# Sequence changes in a minibinder against an integrase-family domain

The surface considered here is a mixed one. A β-strand edge of the target offers backbone groups for pairing, alternating with side chains that are greasy, aromatic or strongly charged. Beside it lies a helical and loop region with further hydrophobic and basic residues. The target is the Min27-like integrase DNA-binding domain-containing protein from Hydrogenophaga sp. Root209, and the sequence used may be a single domain of it. The binder is an 82-residue minibinder. Every structure and every gain, loss or neutral result described below was computed, not measured.

Target sequence: MAKVVTRKETGKLVIDFTYKGIRCREQTALEDSPKNRKLVQSVVDRLVQEMRKGSLNRPAFRGGLLV

Starting binder sequence: MSKNRKRYYVIIFAPGRELEFGVEASADEKKARKEIKRKAKRIAREFFGPGKVYVIIIASNYKDPDDYESMKFLDKIFLEVN

Modelled complex:
């Protein structure tokens, strides 16, 4: 499971997810806005696909949130 | 969680990336730092591949990651991941 949330201390978006039983959060540099939520959601969708493949060390995901 | 185990909060910084997670490790902080370093290195390789990362370890109540009053800085570690 993965979702986009806002860290209230910074107003910036966070990807909140579980991978191999570990609850993880990846902090982004993006302020919470409809445009930025769309961008981060596309990363989340890719993250979910890569997690299903059992590896996050693929080039497309290793770039992370380069926004 | 057993009496000899505690929860820790870990932050891994990589270029343009910041990953956070909780782990269970020894209640003995010296042993915990070693366990968490090994786990952090493995996790960093999985998420970021080879490269340099910077790891912050915090003793905290991971059940509530917003519980700042329970947080205690334990260590910062610079790692090279193969």
């Amino acid at each position: 499971m993965a979702k986009v949330v806002t860290r209230k201390e910074t107003g910036k978006l966070v990807i909140d997810f579980t991978y191999k039983g570990i609850r993880c959060r990846e902090q982004t540099a993006l302020e919470d806005s409809p445009k930025n939520r769309k961008l981060v959601q596309s990363v989340v969708d890719r993250l979910v696909q890569e997690m299903r493949k059992g590896s996050l060390n693929r080039p497309a995901f290793r770039g992370g949130l380069l926004v | 969680m057993s009496k000899n185990r505690k929860r820790y909060y870990v932050i891994i910084f990589a270029p343009g990336r910041e990953l956070e997670f909780g782990v269970e490790a020894s209640a003995d902080e010296k042993k915990a730092r070693k366990e968490i370093k090994r786990k952090a290195k493995r996790i960093a390789r999985e998420f970021f591949g080879p490269g340099k990362v910077y790891v912050i370890i915090i003793a905290s109540n991971y059940k509530d990651p917003d519980d700042y009053e329970s947080m205690k800085f334990l260590d910062k570690i610079f790692l090279e991941v193969n």

In the starting model, binder strand 2 ran along the target's edge strand. Binder E18 and E20 formed backbone pairs with the target's Q27 and R25, and the E20 side chain also formed a salt bridge with R7. R17 bridged to the target's E26, while L19 and F21 lay over F17, I22 and C24. From binder helix 1, E46 reached the target's Y19 and K20, and F47 filled a greasy patch made by F17, Y19 and L56.

Each design below carried mutations made in the parent sequence, meaning the best design up to that point.

## 1. E18Y and E20A

Both mutations fell on binder strand 2. E18 lay against the target's Q27 and paired with its backbone; E20 paired with the backbone of R25 and held a salt bridge to R7. The two mutations together were predicted to make binding much weaker, so the starting sequence remained the parent. The model gave no reliable placement for the variant. A likely contributor was A20, which has no charge to offer the target's R7, though Y18 changed at the same time.

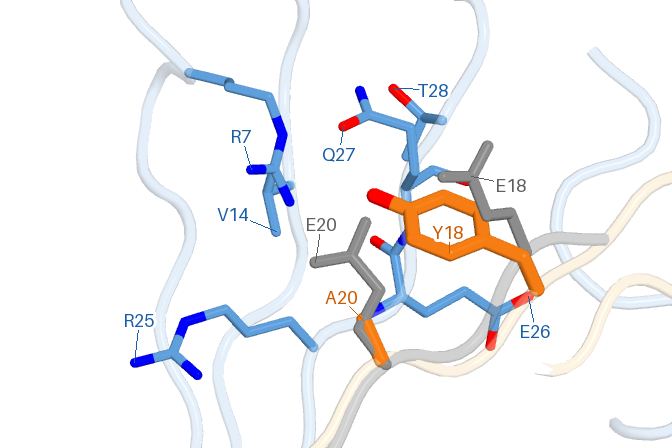
E18Y and E20A laid onto the earlier design's pose, near the target's R7, R25, E26 and Q27; the old side chains are gray, the new ones orange and the target's residues blue. These views use one predicted model apiece and draw its polar contacts as dashes; the text counts only contacts that most of the models share.

## 2. E20S, R45E and D66T

E20 again supplied the salt bridge to the target's R7. R45, on helix 1, had only a marginal contact with N57, and D66, in a loop, had no lasting contact. With the parent sequence as the baseline, this triple mutation was predicted to lower affinity for the target by a wide margin, and it was not carried forward. The interface could not be modelled with confidence. Serine is polar but uncharged, so the loss of the charge pair with R7 may have mattered; the other two mutations cannot be excluded.

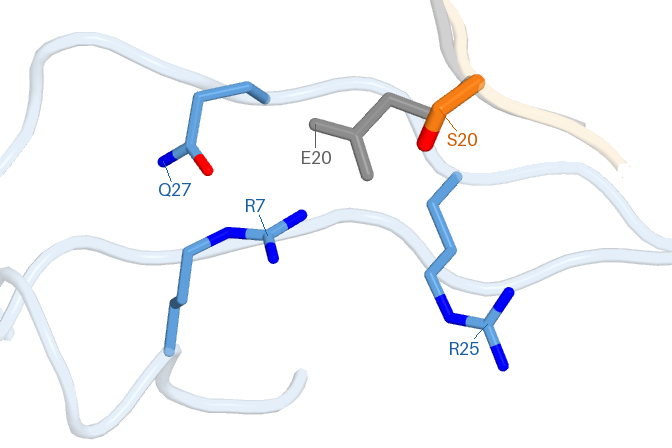
E20S laid onto the earlier design's pose, with the target's R7, R25 and Q27.

## 3. E18Q and G22D

E18 paired with the backbone of the target's Q27 and rested on its side chain. G22, further along the same binder strand, only grazed I22 and R23. What was modelled here was a swap of glutamate for its neutral counterpart together with a new acid, and it appeared to enhance binding to the target. Both mutations entered the parent sequence. Q18 kept every contact of E18, while D22 gained a salt bridge with the target's R25. That new charge pair probably helped, although the design did not separate it from E18Q.

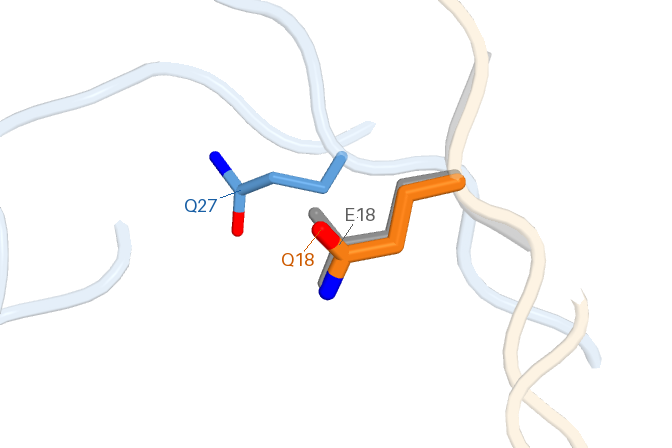
E18Q beside the target's Q27.

## 4. R17Y and L19Y

R17 carried a dense set of contacts: a salt bridge with the target's E26, packing against E26 and L65, and a side-chain hydrogen bond to the backbone of R62. L19 lay against F17 and E26. The computed verdict on the double-tyrosine variant was a severely impaired binder, and the parent sequence stood. Y17 kept none of the arginine's contacts and rested on P59 instead. Y19 held its place and added a hydrogen bond to E26, and F47 and Y68 of the binder also gained contacts. These gains evidently did not compensate, perhaps because tyrosine has no positive charge for E26.

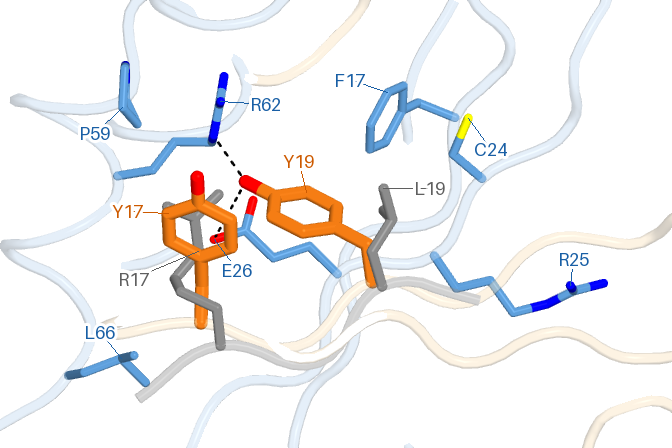
R17Y and L19Y with the target's F17, E26, P59, R62 and L66.

## 5. R42E and I77F

Neither residue touched the target in any lasting way: R42 sat on binder helix 1 and I77 on strand 4. The pair of mutations was predicted to make binding stronger, and both were carried forward. The new residues made no steady contact either. The only change at the interface was a hydrogen bond from the binder's E46 to the target's Y19. The benefit may therefore have been indirect, but the contacts do not show how it arose.

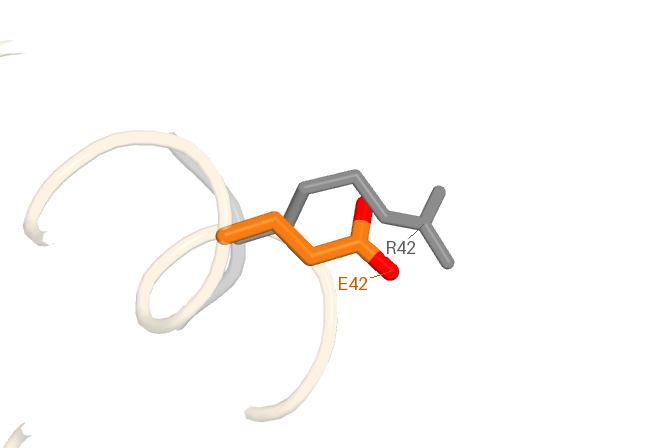
R42E, with no target residue close enough to be drawn.

## 6. D75E and K76R

These strand 4 residues also lay away from the target, and each was exchanged for one of the same charge. With the parent sequence as the baseline, the design was predicted to keep affinity for the target essentially unchanged, and the parent was retained. No contact appeared or disappeared. Conservative changes at positions remote from the interface would be expected to have little effect.

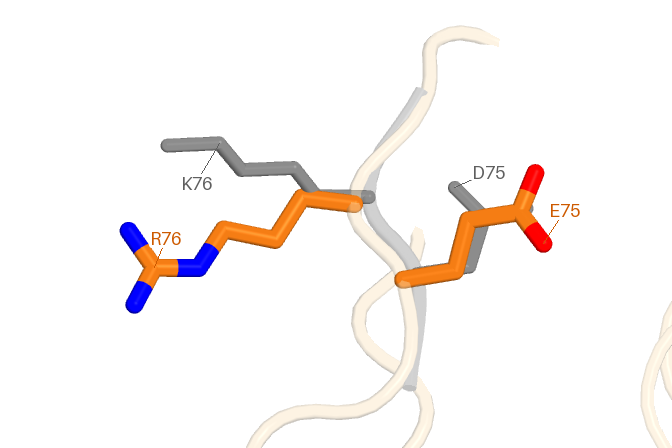
D75E and K76R, with no target residue close enough to be drawn.

## 7. G16V and E46D

G16, in the loop before binder strand 2, brushed the target's L66 and V67. E46 lay against Y19 and hydrogen-bonded to it. What was modelled was a bulkier loop residue with a shorter acid on the helix, and it appeared to impair binding strongly; neither mutation was kept. On paper the contacts looked richer. V16 settled on L66, and D46 kept its hold on Y19 while gaining a salt bridge with K20 and a backbone hydrogen bond with N57. Only R17's packing against E26 was lost, which hardly accounts for so large a predicted drop.

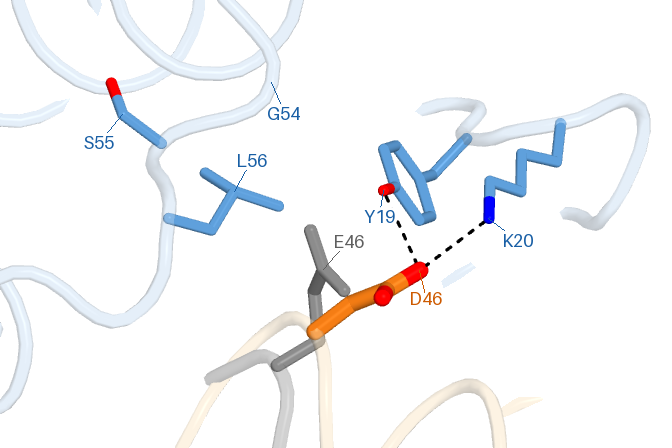
E46D with the target's Y19, K20, G54, S55 and L56.

## 8. E20D and R45L

E20 still bridged to the target's R7 and paired with the backbone of R25, while R45 had no lasting contact. The computed verdict was a greatly impaired binder, and the parent sequence was unchanged. D20 nevertheless preserved both of the glutamate's interactions, and L45 merely grazed N57. R17 again lost its packing against E26. The shorter acid may have fitted less well, but the listed contacts do not establish this, and R45L could have contributed.

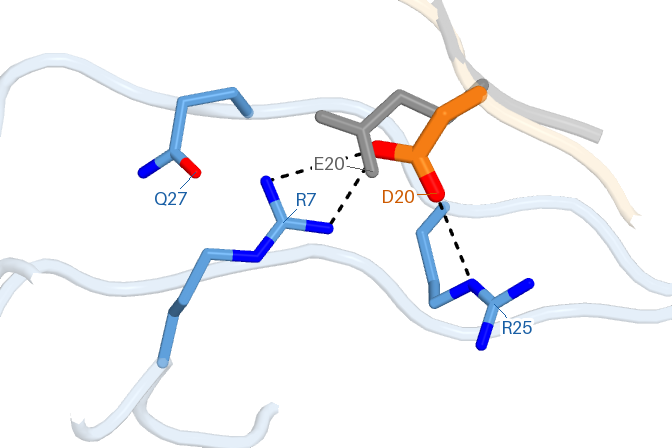
E20D with the target's R7, R25 and Q27.

## 9. R17K, F21Y and F47L

All three positions faced the target. R17 bridged to E26 and also lay against L66, F21 covered I22 and C24, and F47 sat among F17, Y19 and L56. The triple mutation was predicted to make binding much weaker, and the parent was kept. No dependable pose was obtained, so the new contacts are unknown. Changing two hydrophobic anchors at once, one by adding a polar hydroxyl and the other by removing an aromatic ring, plausibly weakened the greasy core of the interface.

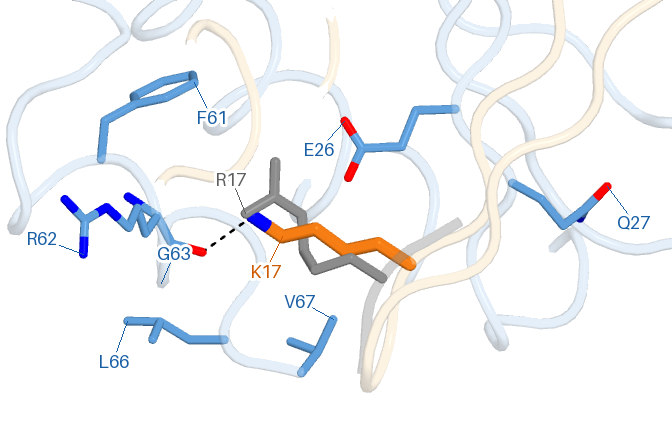
R17K with the target's E26, F61, R62, L66 and V67.

## 10. Q18E, D22S and E42R

Two of these mutations restored starting residues, E18 and R42. Q18 paired with and lay against the target's Q27, D22 paired with the backbone of R23, and E42 stood clear of the target. With the parent sequence as the baseline, the design was predicted to lower affinity for the target substantially, and none of the three was adopted. E18 retained all of Q18's contacts. S22 lost the backbone pairing and only grazed I22 and R23, and R17 no longer packed against L66. Removing the acid at position 22, beside two target arginines, is one plausible cause among three.

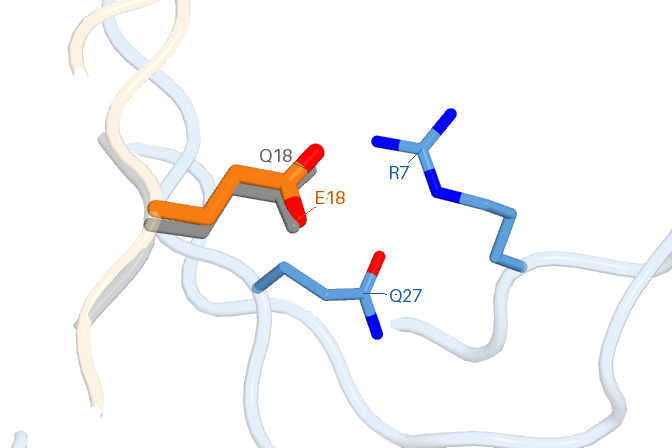
Q18E with the target's R7 and Q27.

## 11. A14G and E46R

A14, on binder strand 1, had no steady contact, whereas E46 lay against the target's Y19 and hydrogen-bonded to it. What was modelled was a reversal of charge on the helix alongside a smaller strand residue, and it appeared to impair binding markedly. The parent sequence went on unaltered. R46 still leaned on Y19 but lost the hydrogen bond and came near the target's K20. Two positive charges so placed would be expected to repel. A new hydrogen bond from the binder's Y9 to R25 did not offset the loss.

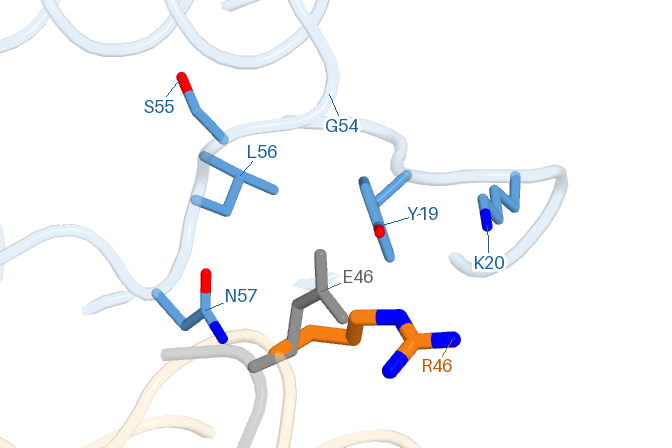
E46R with the target's Y19, K20, L56 and N57.

## 12. L19Y, E46D and F47I

L19 rested on the target's F17 and E26, E46 held Y19, and F47 occupied the patch of F17, Y19 and L56. The computed verdict on the triple variant was a severely impaired binder, so the parent remained in place. The pose was too uncertain to read contacts from. I47 is still hydrophobic but not aromatic, which may have suited the target's aromatic patch less well. The three effects cannot be told apart.

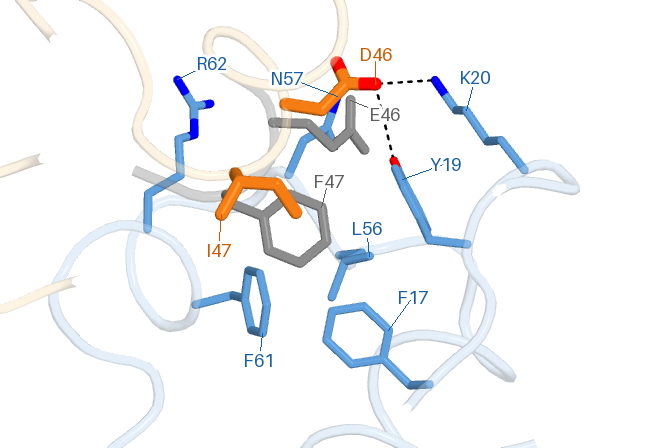
E46D and F47I with the target's F17, Y19, K20, L56 and N57.

## 13. L19A and D22G

L19 contributed hydrophobic bulk against the target's F17 and E26, and D22 paired with the backbone of R23. The double mutation was predicted to make binding much weaker, and it was set aside. The whole pose shifted. Q18 now paired with R25 instead of Q27, E20 with R23 instead of R25, and G16 took over the pairing with Q27. A19 made only slight contact with I22, R23 and C24. Without the bulk of leucine, the strand may have been held less firmly in its original alignment, though D22G may have shared in this.

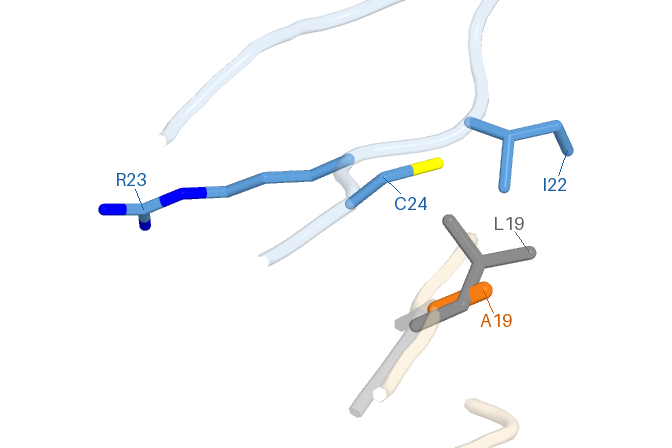
L19A, with the old binder laid onto the new pose, near the target's I22, R23 and C24.

## 14. G16A, I58Y and N61D

G16 brushed the target's L66 and V67, while I58 on strand 3 and N61 in a loop had no steady contact. With the parent sequence as the baseline, this combination was predicted to raise affinity for the target, and all three mutations were carried forward. A16 still only grazed L66, and neither Y58 nor D61 reached the target. New contacts came from elsewhere in the binder: the backbone of E46 bonded with N57, and P65 made a backbone hydrogen bond to R7 and lay against R25. The mutations may have acted indirectly, but their separate contributions are unknown.

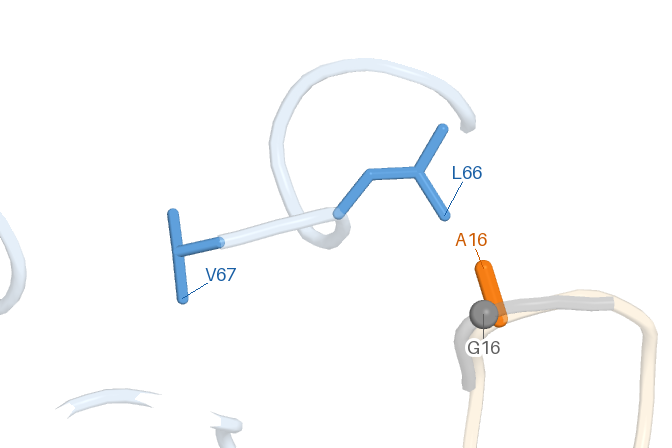
G16A with the target's L66 and V67.

## 15. Q18K, F21D and D66Q

Q18 paired with the target's Q27, and F21 covered I22 and C24. D66 now lay against R7 and hydrogen-bonded to it through its backbone, while sitting near the similarly charged E9. What was modelled was a change of charge at all three positions, and it appeared to impair binding severely. The parent sequence was retained. No trustworthy pose emerged. An aspartate in place of F21 would set a charge against a hydrophobic part of the target, a probable but unisolated source of the loss.

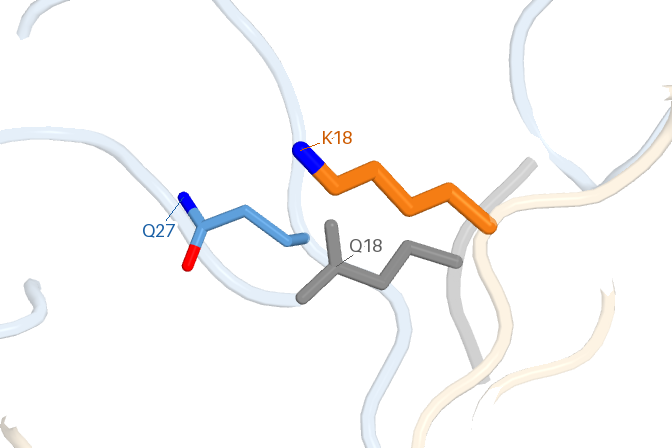
Q18K with the target's Q27.

## 16. Q18Y, E46G and F48W

Q18 held its usual place on the target's Q27. E46 by then combined a hydrogen bond to Y19, a salt bridge with K20 and backbone bonding with N57, and F48 touched R62 through a backbone hydrogen bond. The computed verdict was a heavily impaired binder, and none of these mutations was kept. The model did not settle on a confident arrangement. Glycine has no side chain with which to hold Y19 or K20, which offers a reasonable partial explanation.

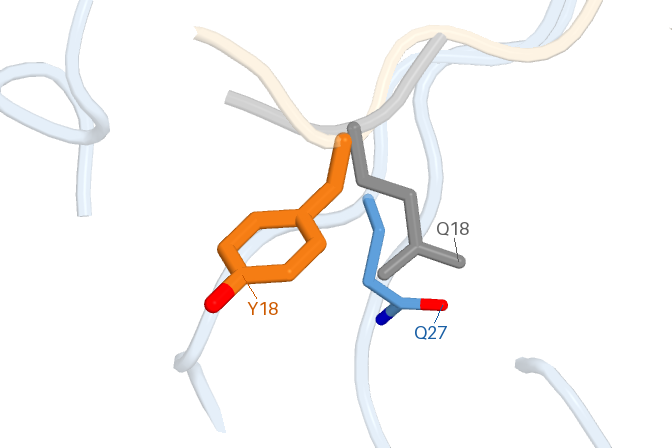
Q18Y with the target's Q27.

## 17. A16F and R17K

A16 grazed the target's L66. R17 bridged to E26, packed against E26, L65 and L66, and used its side chain to hydrogen-bond to the backbone of R62. The pair of mutations was predicted to make binding much weaker, leaving the parent as it was. K17 preserved the salt bridge and the packing on E26, but its hydrogen bond moved to the backbone of F61 and its contacts with both leucines disappeared. F16 made only slight contact with R62. Lysine's positive charge alone may not have replaced arginine's broader contacts, although the bulky F16 is an equally possible cause.

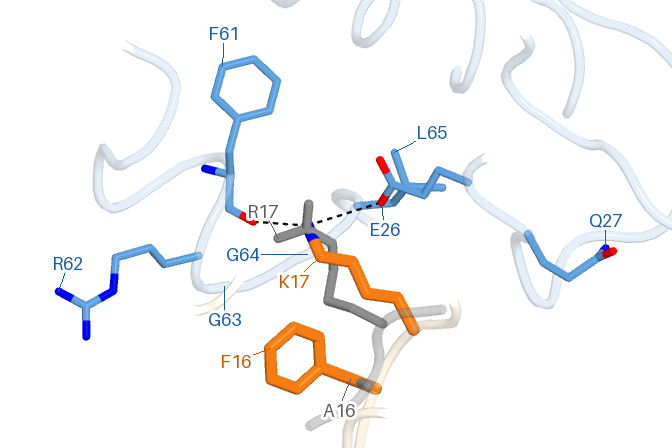
R17K and A16F with the target's E26, Q27, F61, R62 and L65.

## 18. Q18H and F48L

Q18 paired with and rested on the target's Q27, and F48 made its backbone hydrogen bond to R62. With the parent sequence as the baseline, the design was predicted to lower affinity for the target by a large margin, and it was not adopted. H18 reproduced both of Q18's contacts. L48, however, lost the hydrogen bond to R62, and R17 lost its packing against L66. The binder's I43 gained contact with I22. The losses around R62 and L66 fit the prediction without proving which mutation was responsible.

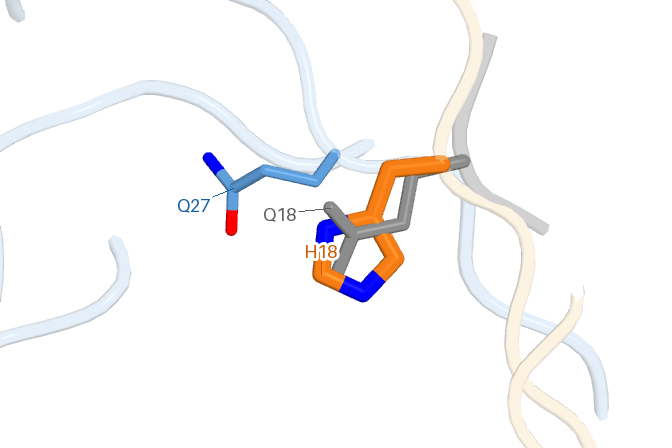
Q18H with the target's Q27.

## 19. L19E and E46Y

L19 lay against the target's F17, and E46 held Y19, K20 and N57. What was modelled was an acid in the hydrophobic strand position and an aromatic residue in the acidic helix position, and it appeared to impair binding severely. The parent sequence was left unchanged. The pose shifted, E19 came close to the like-charged E26, and R17 lost its salt bridge with that same residue. Y46 contacted K20 but gave up Y19 and N57. Repulsion between E19 and E26 probably contributed, alongside the loss of the acid at position 46.

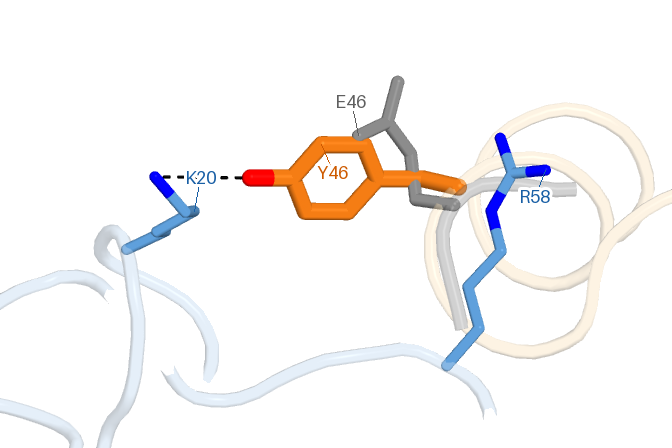
E46Y, with the old binder laid onto the new pose, near the target's K20 and R58.

## The final sequence

The best design overall was the parent sequence that emerged from design 14. It differed from the start by G16A, E18Q, G22D, R42E, I58Y, N61D and I77F, and was predicted to bind far more strongly than the starting sequence.

Final binder sequence: MSKNRKRYYVIIFAPARQLEFDVEASADEKKARKEIKRKAKEIAREFFGPGKVYVIIYASDYKDPDDYESMKFLDKFFLEVN

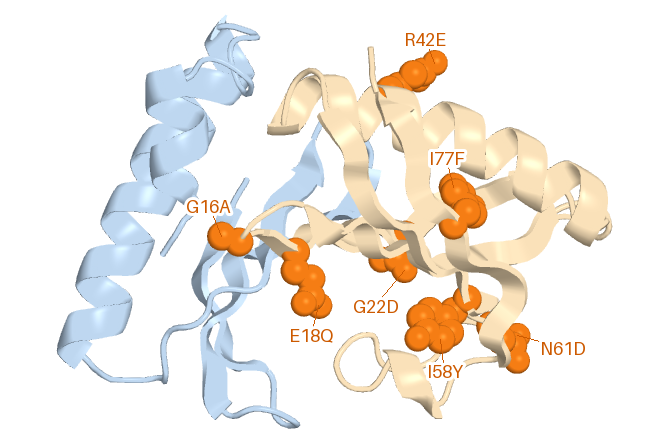
The whole final complex, with the target in pale blue, the binder in pale orange and the side chains that differ from the start as orange spheres.

## What this target wants from a binder

Every design combined at least two mutations, so these lessons describe what the predictions favor, not proven effects of single residues.

The interface was carried mainly by binder strand 2. Position 17 favored arginine, which answers the target's E26 and also reaches L65, L66 and the backbone of R62. Tyrosine and lysine appeared there only in designs predicted to be much weaker. Position 18 favored neutral glutamine over Q27; glutamate and histidine could keep the same contacts, yet the designs that introduced them in place of glutamine scored poorly in prediction. Position 19 favored leucine, since alanine, tyrosine and glutamate all accompanied large predicted losses. Position 20 favored glutamate facing R7, and even aspartate, which kept the salt bridge, came in a weaker design. Position 21 favored phenylalanine against I22 and C24, and position 22 favored aspartate near R23 and R25.

On helix 1, position 46 favored glutamate, which can serve both Y19 and K20, and position 47 favored phenylalanine in the aromatic patch. Position 48 was best left as phenylalanine, though its recorded contact was through the backbone. In the loop before strand 2, small residues were favored at position 16; valine and phenylalanine came only in weaker designs.

Two of the three predicted improvements also included mutations at positions without steady target contact, so residues outside the interface deserve attention. The things to avoid are positive charge near K20, negative charge near E26, charge against the hydrophobic patches, and the assumption that a preserved contact guarantees preserved affinity.